An antibody Fv against a KEOPS complex Pcc1-like subunit

The surface covered by this antibody, on the KEOPS complex Pcc1-like subunit of Methanobacteriaceae, had two parts. One was a helical face where amide and charged side chains lay among a tyrosine, a proline and aliphatic residues. The other was a stretch of β-strands that mixed isoleucines with glutamates and other polar groups. All structures and binding effects described here were inferred by computation, and none was measured.

Target sequence: MDNKNILKNIETIFEVEFNSENHAQIIYNSIKPELSFSRNDRSTTTIQLKNKSIIIEINSKDVVSLRASINSYVRWINLSMEILKI

Starting Fv: VH: QVQLVQSGAEVKKPGASVKVSCKGSGYTFAYNYMHWVRQAPGQRLEWIGEIYPPKRITKYNQKFKGRVTLTVDISASTAYMELSSLRSEDTAVYYCARGTDDGDLHIWGQGTLVTVSS VL: DVVMTQSPLSLPVTPGEPASISCRSSQSVQESKYFMYLNWYLQKPGQSPQLLIYGASWYASGVPDRFSGSGSGTDFTLKISRVEAEDVGVYYCMQGLQLPHTFGQGTKVEIK

A model of the two together, with the target as the first chain:
């Protein structure tokens, strides 16, 4: 029941919606290959394209790795939009 | 209007090579995966490979390893598939299609018939 | 390679009637409890394939709502609530999780 961490798992799903399917597709294609580069043992992330949105699922064992993952993907999406000028 | 327009039909002899082009329009060519899929007469669709133009990263169906090369000319918004050492069983319609590396291919070319006969 | 098996392979229908097509994969095409890498394509006579459904249940652009997809893991279904004449053609499922991506045998839907 109890362990040294109270948390067993944190499952987070969030959606990033774009103005068009083309923008969503372009950003999705640019960030998905980088998932394996940023993967670690304390969290896993999967993403999928849905219409105008990128759906991001993060499973983390602790709040620190969850926050780092969320910040990383939000930052990558924002940077990709700036570089692609969209 | 998003379109993929492929080069015309080809007739080849066994042992030859064929290069099929696929010209995109309407969307940013460089930031979408281009896939190649073929369909032999009466057969199911068969995935050949994919290319991601910004990094020119390719993935191939191992069935075609050594015989297929995927390339792009970003300035011309054109993808190419070259298949070498042709055999009669390579007779098929070859499609280009674009989307993601998850295989959700939202736009398809009209297809290019390649016939290999002696 | 992941083997995709469709049934039935031939499906004669009367316009206005429902139709259902099954697709089974030899291994899971689900990466998480939410994400399915299962796509459905329609190839109308003489035409290129067109995407109908991706992610098992999500509509491609312009696809009528009489089409619906469902399923998870290894078992997936495409349903047409009321078949119309323009729905004839060969339907393919496809998995996008493992390389090479693989297609089912196809289900030929035709008006009887």
């Amino acid at each position: 029941m109890d362990n040294k961490n109270i948390l067993k798992n944190i499952e987070t799903i969030f959606e990033v919606e774009f103005n068009s399917e083309n923008h969503a597709q372009i950003i999705y294609n640019s960030i998905k290959p980088e998932l394996s580069f940023s993967r670690n043992d304390r969290s896993t992330t999967t993403i999928q394209l849905k219409n105008k949105s990128i759906i991001i699922e993060i499973n983390s064992k602790d709040v620190v790795s969850l926050r780092a993952s969320i910040n990383s993907y939000v930052r990558w999406i924002n940077l990709s939009m700036e570089i692609l000028k969209i | 209007q998003v379109q993929l327009v492929q080069s015309g039909a080809e007739v080849k002899k066994p042992g030859a090579s064929v290069k099929v082009s696929c010209k995109g329009s309407g969307y940013t060519f460089a930031y979408n995966y281009m896939h190649w899929v073929r369909q032999a007469p009466g057969q199911r669709l068969e995935w050949i490979g994919e290319i991601y133009p910004p990094k020119r990263i390719t993935k191939y169906n191992q069935k075609f390893k050594g015989r297929v090369t995927l390339t792009v000319d970003i300035s011309a918004s054109t993808a190419y598939m070259e298949l070498s050492s042709l055999r009669s069983e390579d007779t098929a319609v070859y499609y280009c299609a674009r989307g993601t590396d998850d295989g959700d291919l939202h736009i398809w070319g009209q297809g290019t018939l390649v016939t290999v006969s002696s | 390679d992941v083997v995709m098996t469709q049934s039935p392979l031939s499906l004669p229908v009367t316009p206005g009637e429902p139709a259902s097509i099954s697709c089974r994969s030899s291994q899971s095409v689900q990466e998480s409890k939410y994400f399915m890498y299962l796509n459905w394509y329609l190839q109308k006579p003489g035409q290129s394939p067109q995407l109908l459904i991706y992610g098992a249940s999500w509509y491609a652009s312009g696809v009528p709502d009489r089409f619906s997809g469902s399923g998870s893991g290894t078992d997936f279904t495409l349903k047409i609530s009321r078949v119309e004449a323009e729905d004839v053609g060969v339907y393919y499922c496809m998995q996008g999780l493992q390389l090479p991506h693989t297609f089912g045998q196809g289900t030929k839907v035709e008006i009887k």

Numbering is sequential along each chain. Binder residues carry the label VH or VL, and residues without either label belong to the target. Each candidate was compared with the parent sequence, meaning the best design up to that point.

1. Introduced into this binder, tryptophan in place of VH Tyr27 was predicted to be neutral for binding. The CDR-H1 tyrosine had only grazed the target's Asn22, whereas the larger indole lay against His23, Ile26 and Ile86, and VH Arg98 gained a hydrogen bond to Asn22. The added contacts brought no evident benefit, and the mutation was not kept.

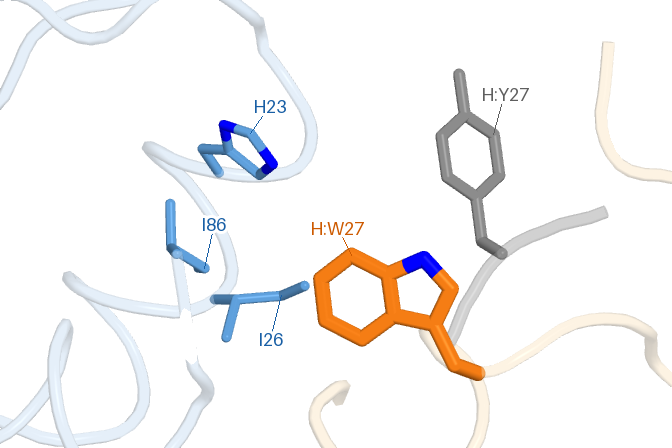
Tryptophan in place of VH Tyr27 near target His23, Ile26 and Ile86, with the old binder laid onto the new pose (old side chain gray, new one orange, target residues blue). Only one of the repeated predictions is pictured each time, with dashes for its possible hydrogen bonds; the text follows the consensus of the predictions, so the two can differ.

2. In the model, phenylalanine in place of VH Tyr31, leucine in place of VH Thr100 and arginine in place of VL Lys33 appeared to leave the Fv far worse at binding. In the parent, the tyrosine had covered Ile26 and Leu84, the threonine had nestled against Gln25, Tyr28 and Asn29, and the lysine had paired with Glu11. The candidate could not be placed reliably, and no single mutation could be blamed.

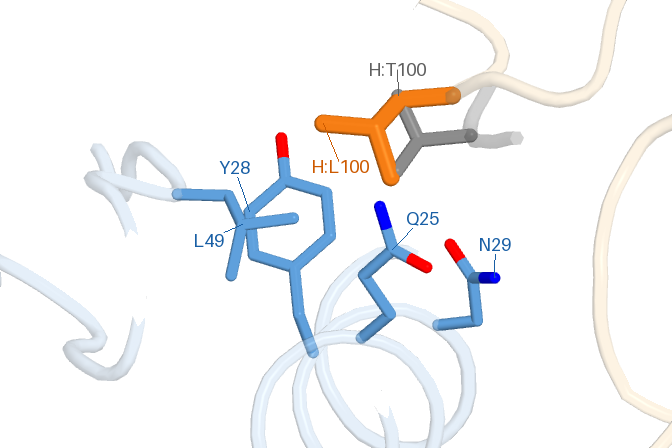
Leucine in place of VH Thr100, with target Gln25, Tyr28, Asn29 and Leu49.

3. With asparagine in place of VL Lys33, modelled binding moved sharply downward. This CDR-L1 lysine had formed a salt bridge with Glu11, which a shorter, uncharged amide cannot reproduce. Loss of that pairing was a plausible cause, although no dependable structure emerged to confirm it.

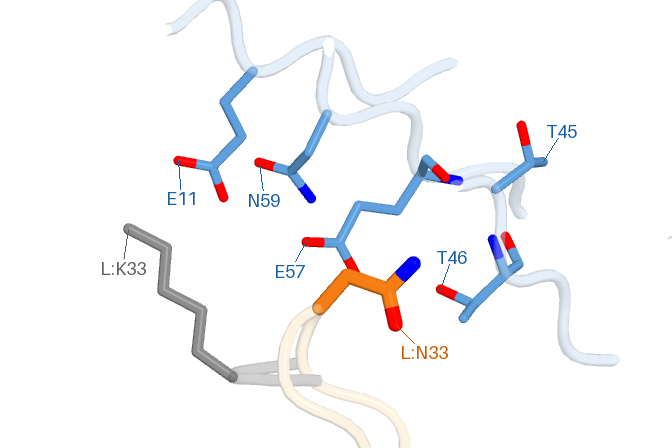
Asparagine in place of VL Lys33, laid onto the parent's pose, with target Glu11, Thr46 and Glu57.

4. The predicted effect of serine in place of VH Thr100, lysine in place of VL Met36 and aspartate in place of VL Trp58 was to reduce binding. The threonine had rested on the helical face, the methionine had made a backbone hydrogen bond to Gln48, and the CDR-L2 tryptophan had spanned Gln48, Leu49 and Lys50. Serine and aspartate may have offered too little packing surface, but the new geometry was uncertain.

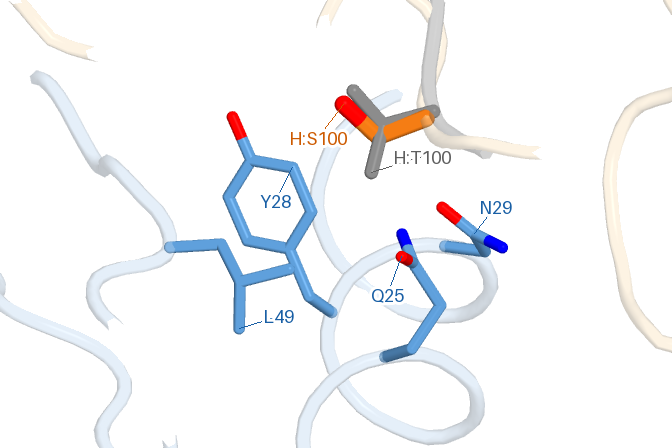
Serine in place of VH Thr100, with target Gln25, Tyr28, Asn29 and Leu49.

5. The candidate with isoleucine in place of VH Asp104, glutamate in place of VL Ser32 and tyrosine in place of VL Phe35 was computed to be a weaker binder than the parent sequence. The aspartate had only brushed Leu49, but the serine had hydrogen-bonded to Glu57 and the phenylalanine had lain across Thr46, Ile47, Gln48, Ile55 and Glu57. Without a trustworthy pose, repulsion from Glu57 and a poorly accommodated hydroxyl remained conjectures.

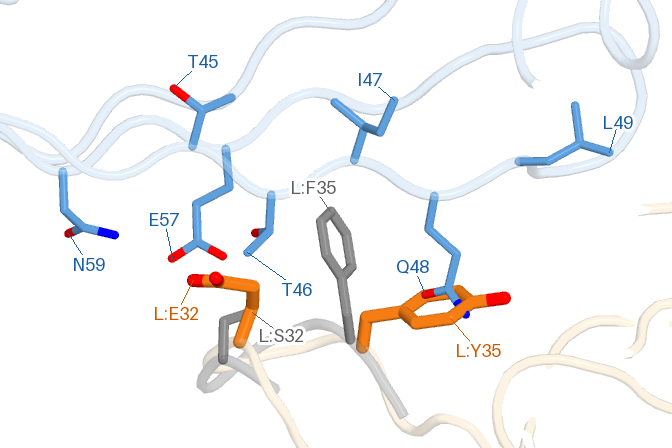
Tyrosine in place of VL Phe35 and glutamate in place of VL Ser32, laid onto the parent's pose, with target Thr46, Ile47, Gln48 and Glu57.

6. Were the binder to take on alanine in place of VL Glu31, the model indicated, binding would improve. The glutamate had leaned on Thr46, which alanine scarcely reached. VL Ser32 now met Thr46, while VL Tyr37 touched Gln48 and hydrogen-bonded to the Ile47 backbone, though VH Lys55 lost its salt bridge to Glu34. Removing bulk and negative charge perhaps let CDR-L1 settle against the acidic strands. This candidate became the parent sequence.

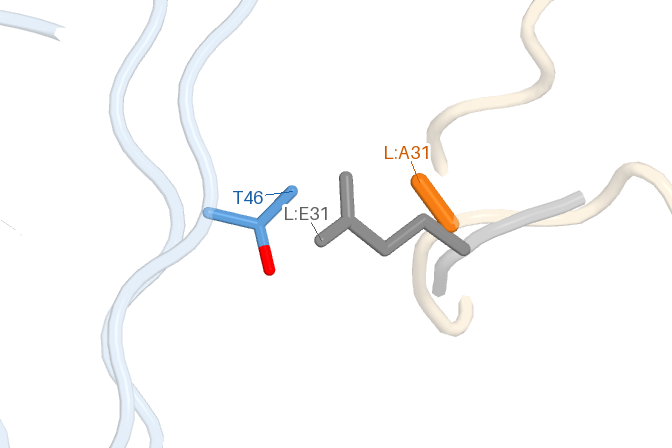
Alanine in place of VL Glu31, with target Thr46.

7. Introduced together, tyrosine in place of VH Asn32, arginine in place of VL Lys33 and phenylalanine in place of VL Tyr37 were a predicted setback. The new tyrosine engaged Asn22 and Gln25, which the asparagine had only skimmed, and arginine preserved the Glu11 salt bridge. Phenylalanine still touched Gln48 but had no hydroxyl for the Ile47 backbone. That loss may have contributed, as may the withdrawal of CDR-H1 contacts from Ile26 and Leu84.

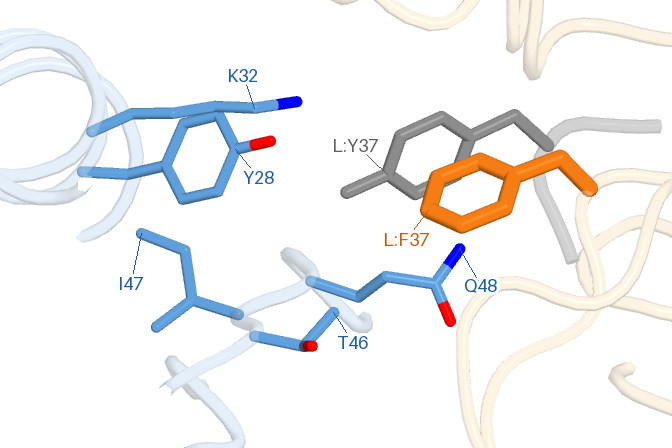
Phenylalanine in place of VL Tyr37, with target Lys32, Ile47 and Gln48.

8. Valine in place of VH Thr28, asparagine in place of VH Tyr33 and glutamine in place of VL Ala31 appeared in the model to leave a much poorer binder. Valine gave up the threonine's hydrogen bond to Asn22 and its contact with Ile26, and asparagine hardly reached Asn29, where the ring had rested. Glutamine, like alanine, merely grazed Thr46, and VL Tyr37 lost its bond to Ile47. Both chains thus seemed to loosen.

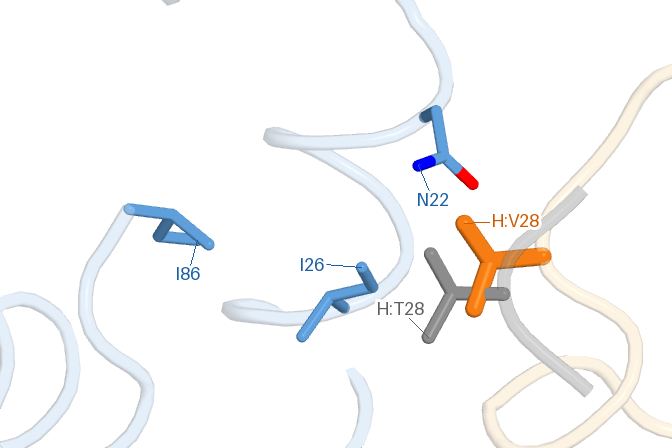
Valine in place of VH Thr28, with target Asn22, Ile26 and Ile86.

9. With proline in place of VH Asp101, computed binding moved upward. The CDR-H3 aspartate's salt bridge to the target's Lys32 disappeared, but proline still lay against that lysine, which gained a hydrogen bond with VL Tyr37. Proline restricts the backbone, and a steadier loop may have been worth more than the ion pair. The mutation was carried forward.

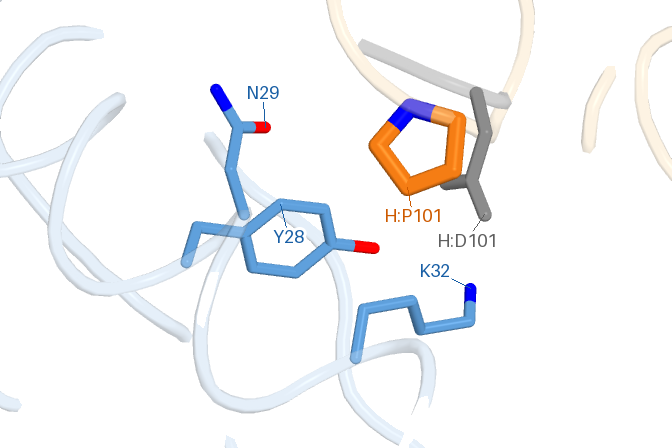
Proline in place of VH Asp101, with target Tyr28, Asn29 and Lys32.

10. What leucine in place of VH Tyr33, serine in place of VH Gly99 and valine in place of VL Tyr37 did to predicted binding was reduce it greatly. Both VH residues had bordered Asn29, the glycine only lightly, while the VL tyrosine had hydrogen-bonded to Lys32 and the Ile47 backbone. No credible pose was obtained, so the cause remained unresolved.

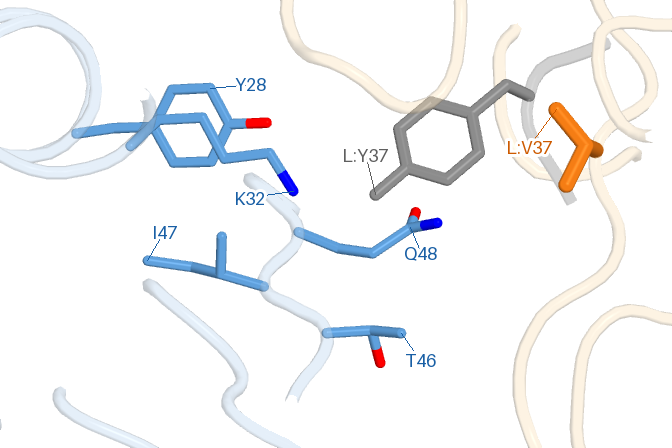
Valine in place of VL Tyr37, with target Lys32, Ile47 and Gln48.

11. Set against the parent sequence, the candidate with threonine in place of VH Asp102 was a far weaker binder in the model. The aspartate had pressed against Tyr28, hydrogen-bonded to it and formed a salt bridge with Lys32. Threonine made only glancing contact with either, and VL Met36 lost its backbone bond to Gln48. The carboxylate probably helped anchor CDR-H3 on the helix.

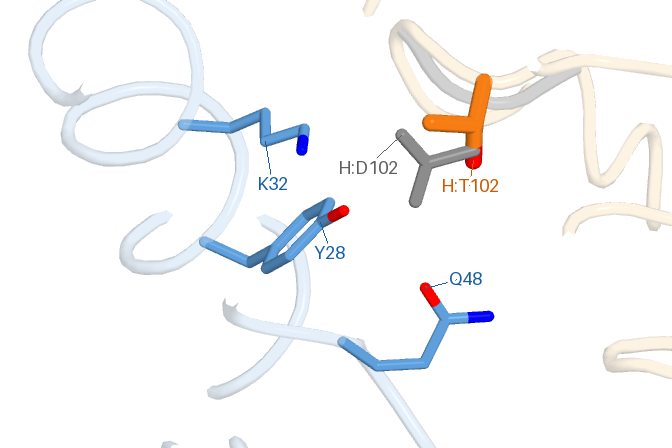
Threonine in place of VH Asp102, with target Tyr28, Lys32 and Gln48.

12. Were the binder to adopt phenylalanine in place of VH Tyr31, arginine in place of VH Gly99 and lysine in place of VL Tyr34, the expected result would be a large loss of binding. The VH tyrosine had covered Ile26 and Leu84, and the VL tyrosine had bonded to Glu11 while lying on Ile13 and Glu57. Arginine might also have crowded the glycine's place beside Asn29, but the complex was too uncertain to tell.

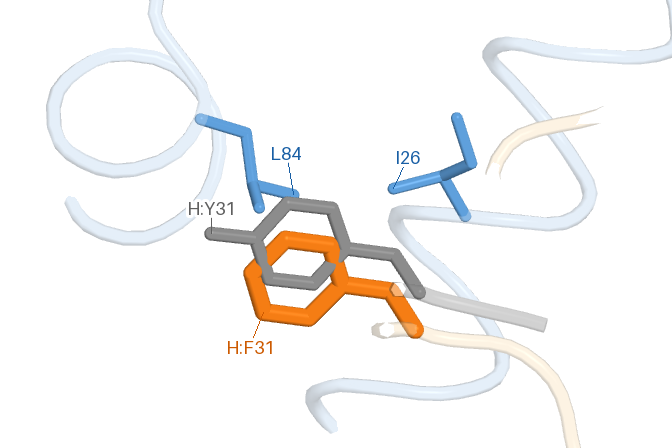
Phenylalanine in place of VH Tyr31, with target Ile26 and Leu84.

13. Introduced together, isoleucine in place of VH Asp104, asparagine in place of VH His106 and glycine in place of VL Tyr37 were a predicted improvement. Asparagine hydrogen-bonded to Gln25, whereas histidine had made no lasting contact, and VH Gly99 regained a backbone bond to Asn29. Isoleucine, like aspartate, remained marginal. Glycine surrendered the tyrosine's contacts, VH Asp102 lost its salt bridge, and VH Arg98 and VL Met36 lost hydrogen bonds. The contacts alone did not explain the net gain. All three mutations entered the parent sequence.

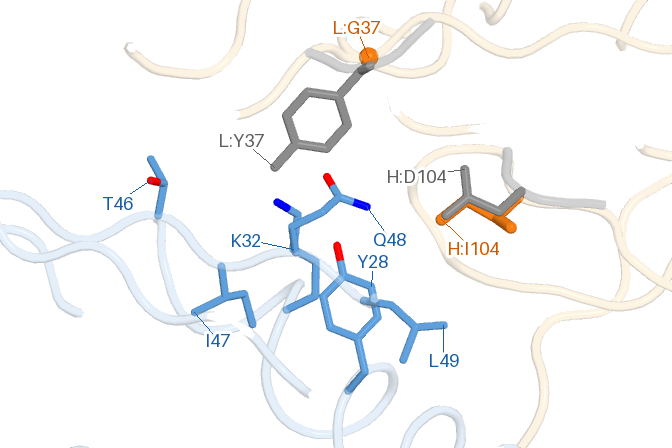
Glycine in place of VL Tyr37 and isoleucine in place of VH Asp104, with target Lys32, Ile47, Gln48 and Leu49.

14. In the model, isoleucine in place of VH Thr28, proline in place of VH Tyr31 and arginine in place of VH Tyr52 appeared to leave the Fv worse at binding. Isoleucine and proline both maintained contact with Ile26, and the backbone bond to Asn29 survived, but proline did not reach Leu84. In CDR-H2, arginine lay on Pro33 instead of Asn29. Either change in packing could have mattered.

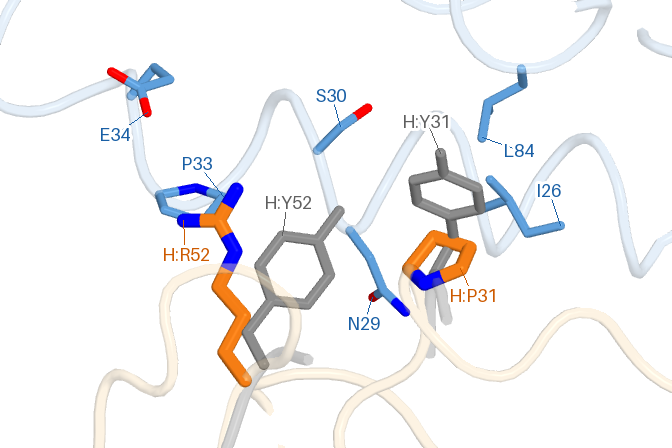
Proline in place of VH Tyr31 and arginine in place of VH Tyr52, with target Ile26, Asn29, Pro33 and Leu84.

15. With aspartate in place of VL Tyr59, modelled binding moved neither up nor down to any clear degree. Both side chains only brushed Asn51, suggesting that this CDR-L2 position lay at the rim of the interface. The parent sequence was retained.

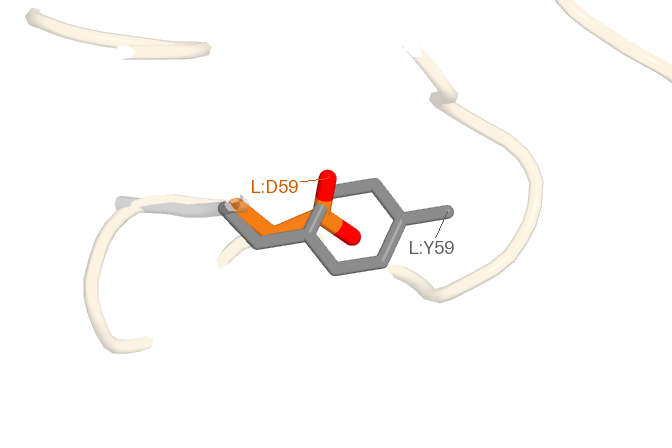
Aspartate in place of VL Tyr59, with no target residue near enough to be drawn.

16. The computed effect of lysine in place of VH Tyr31 was to reduce binding. Lysine still lay along Ile26, but the Leu84 contact and the backbone hydrogen bond to Asn29 were gone. A flexible, charged side chain apparently covered this nonpolar patch less well than tyrosine had.

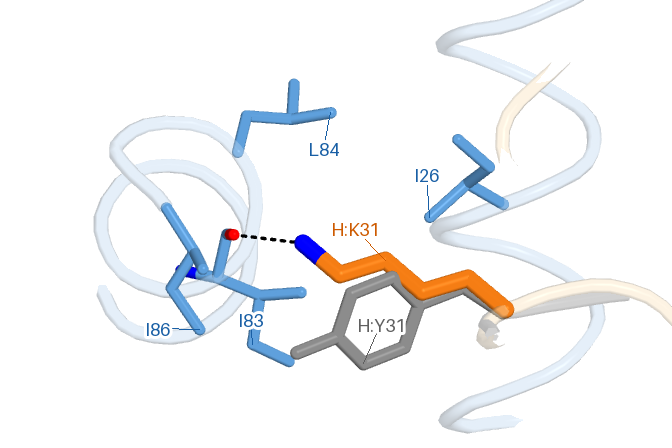
Lysine in place of VH Tyr31, with target Ile26, Ile83, Leu84 and Ile86.

Candidate 13 ranked highest in the series, with predicted binding far better than the starting Fv's and an interface modelled with moderate confidence. It differed from the start in carrying VH Pro101, VH Ile104, VH Asn106, VL Ala31 and VL Gly37.

Final Fv: VH: QVQLVQSGAEVKKPGASVKVSCKGSGYTFAYNYMHWVRQAPGQRLEWIGEIYPPKRITKYNQKFKGRVTLTVDISASTAYMELSSLRSEDTAVYYCARGTPDGILNIWGQGTLVTVSS VL: DVVMTQSPLSLPVTPGEPASISCRSSQSVQASKYFMGLNWYLQKPGQSPQLLIYGASWYASGVPDRFSGSGSGTDFTLKISRVEAEDVGVYYCMQGLQLPHTFGQGTKVEIK

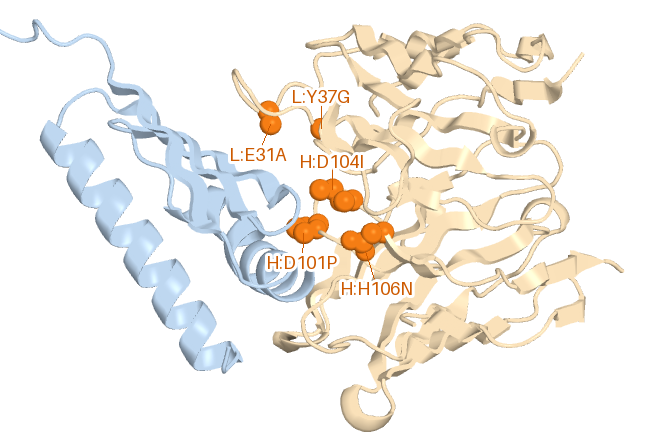
The whole final complex, with the target pale blue, the binder pale orange and the side chains that differ from the start as orange spheres.

On the target's helical face, the predictions favored VH Tyr31 over the nonpolar pair Ile26 and Leu84, VH Pro101 against Lys32, and the carboxylate of VH Asp102 beside Tyr28. On the strands they favored a positive charge opposite Glu11, supplied by VL Lys33, and the small, neutral VL Ala31. Each of these preferences rested on a single mutation.

The case for other positions came only from contacts and combined mutations. These pointed to aromatic cover of the strands by VL Tyr34, VL Phe35 and VL Trp58, to the compact VH Gly99 and VH Thr100 against the helix, and to the amide of VH Asn106 at Gln25. The predictions disfavored glutamate at VL position 31, lysine over the Ile26 and Leu84 patch, and short neutral replacements for VL Lys33 or VH Asp102.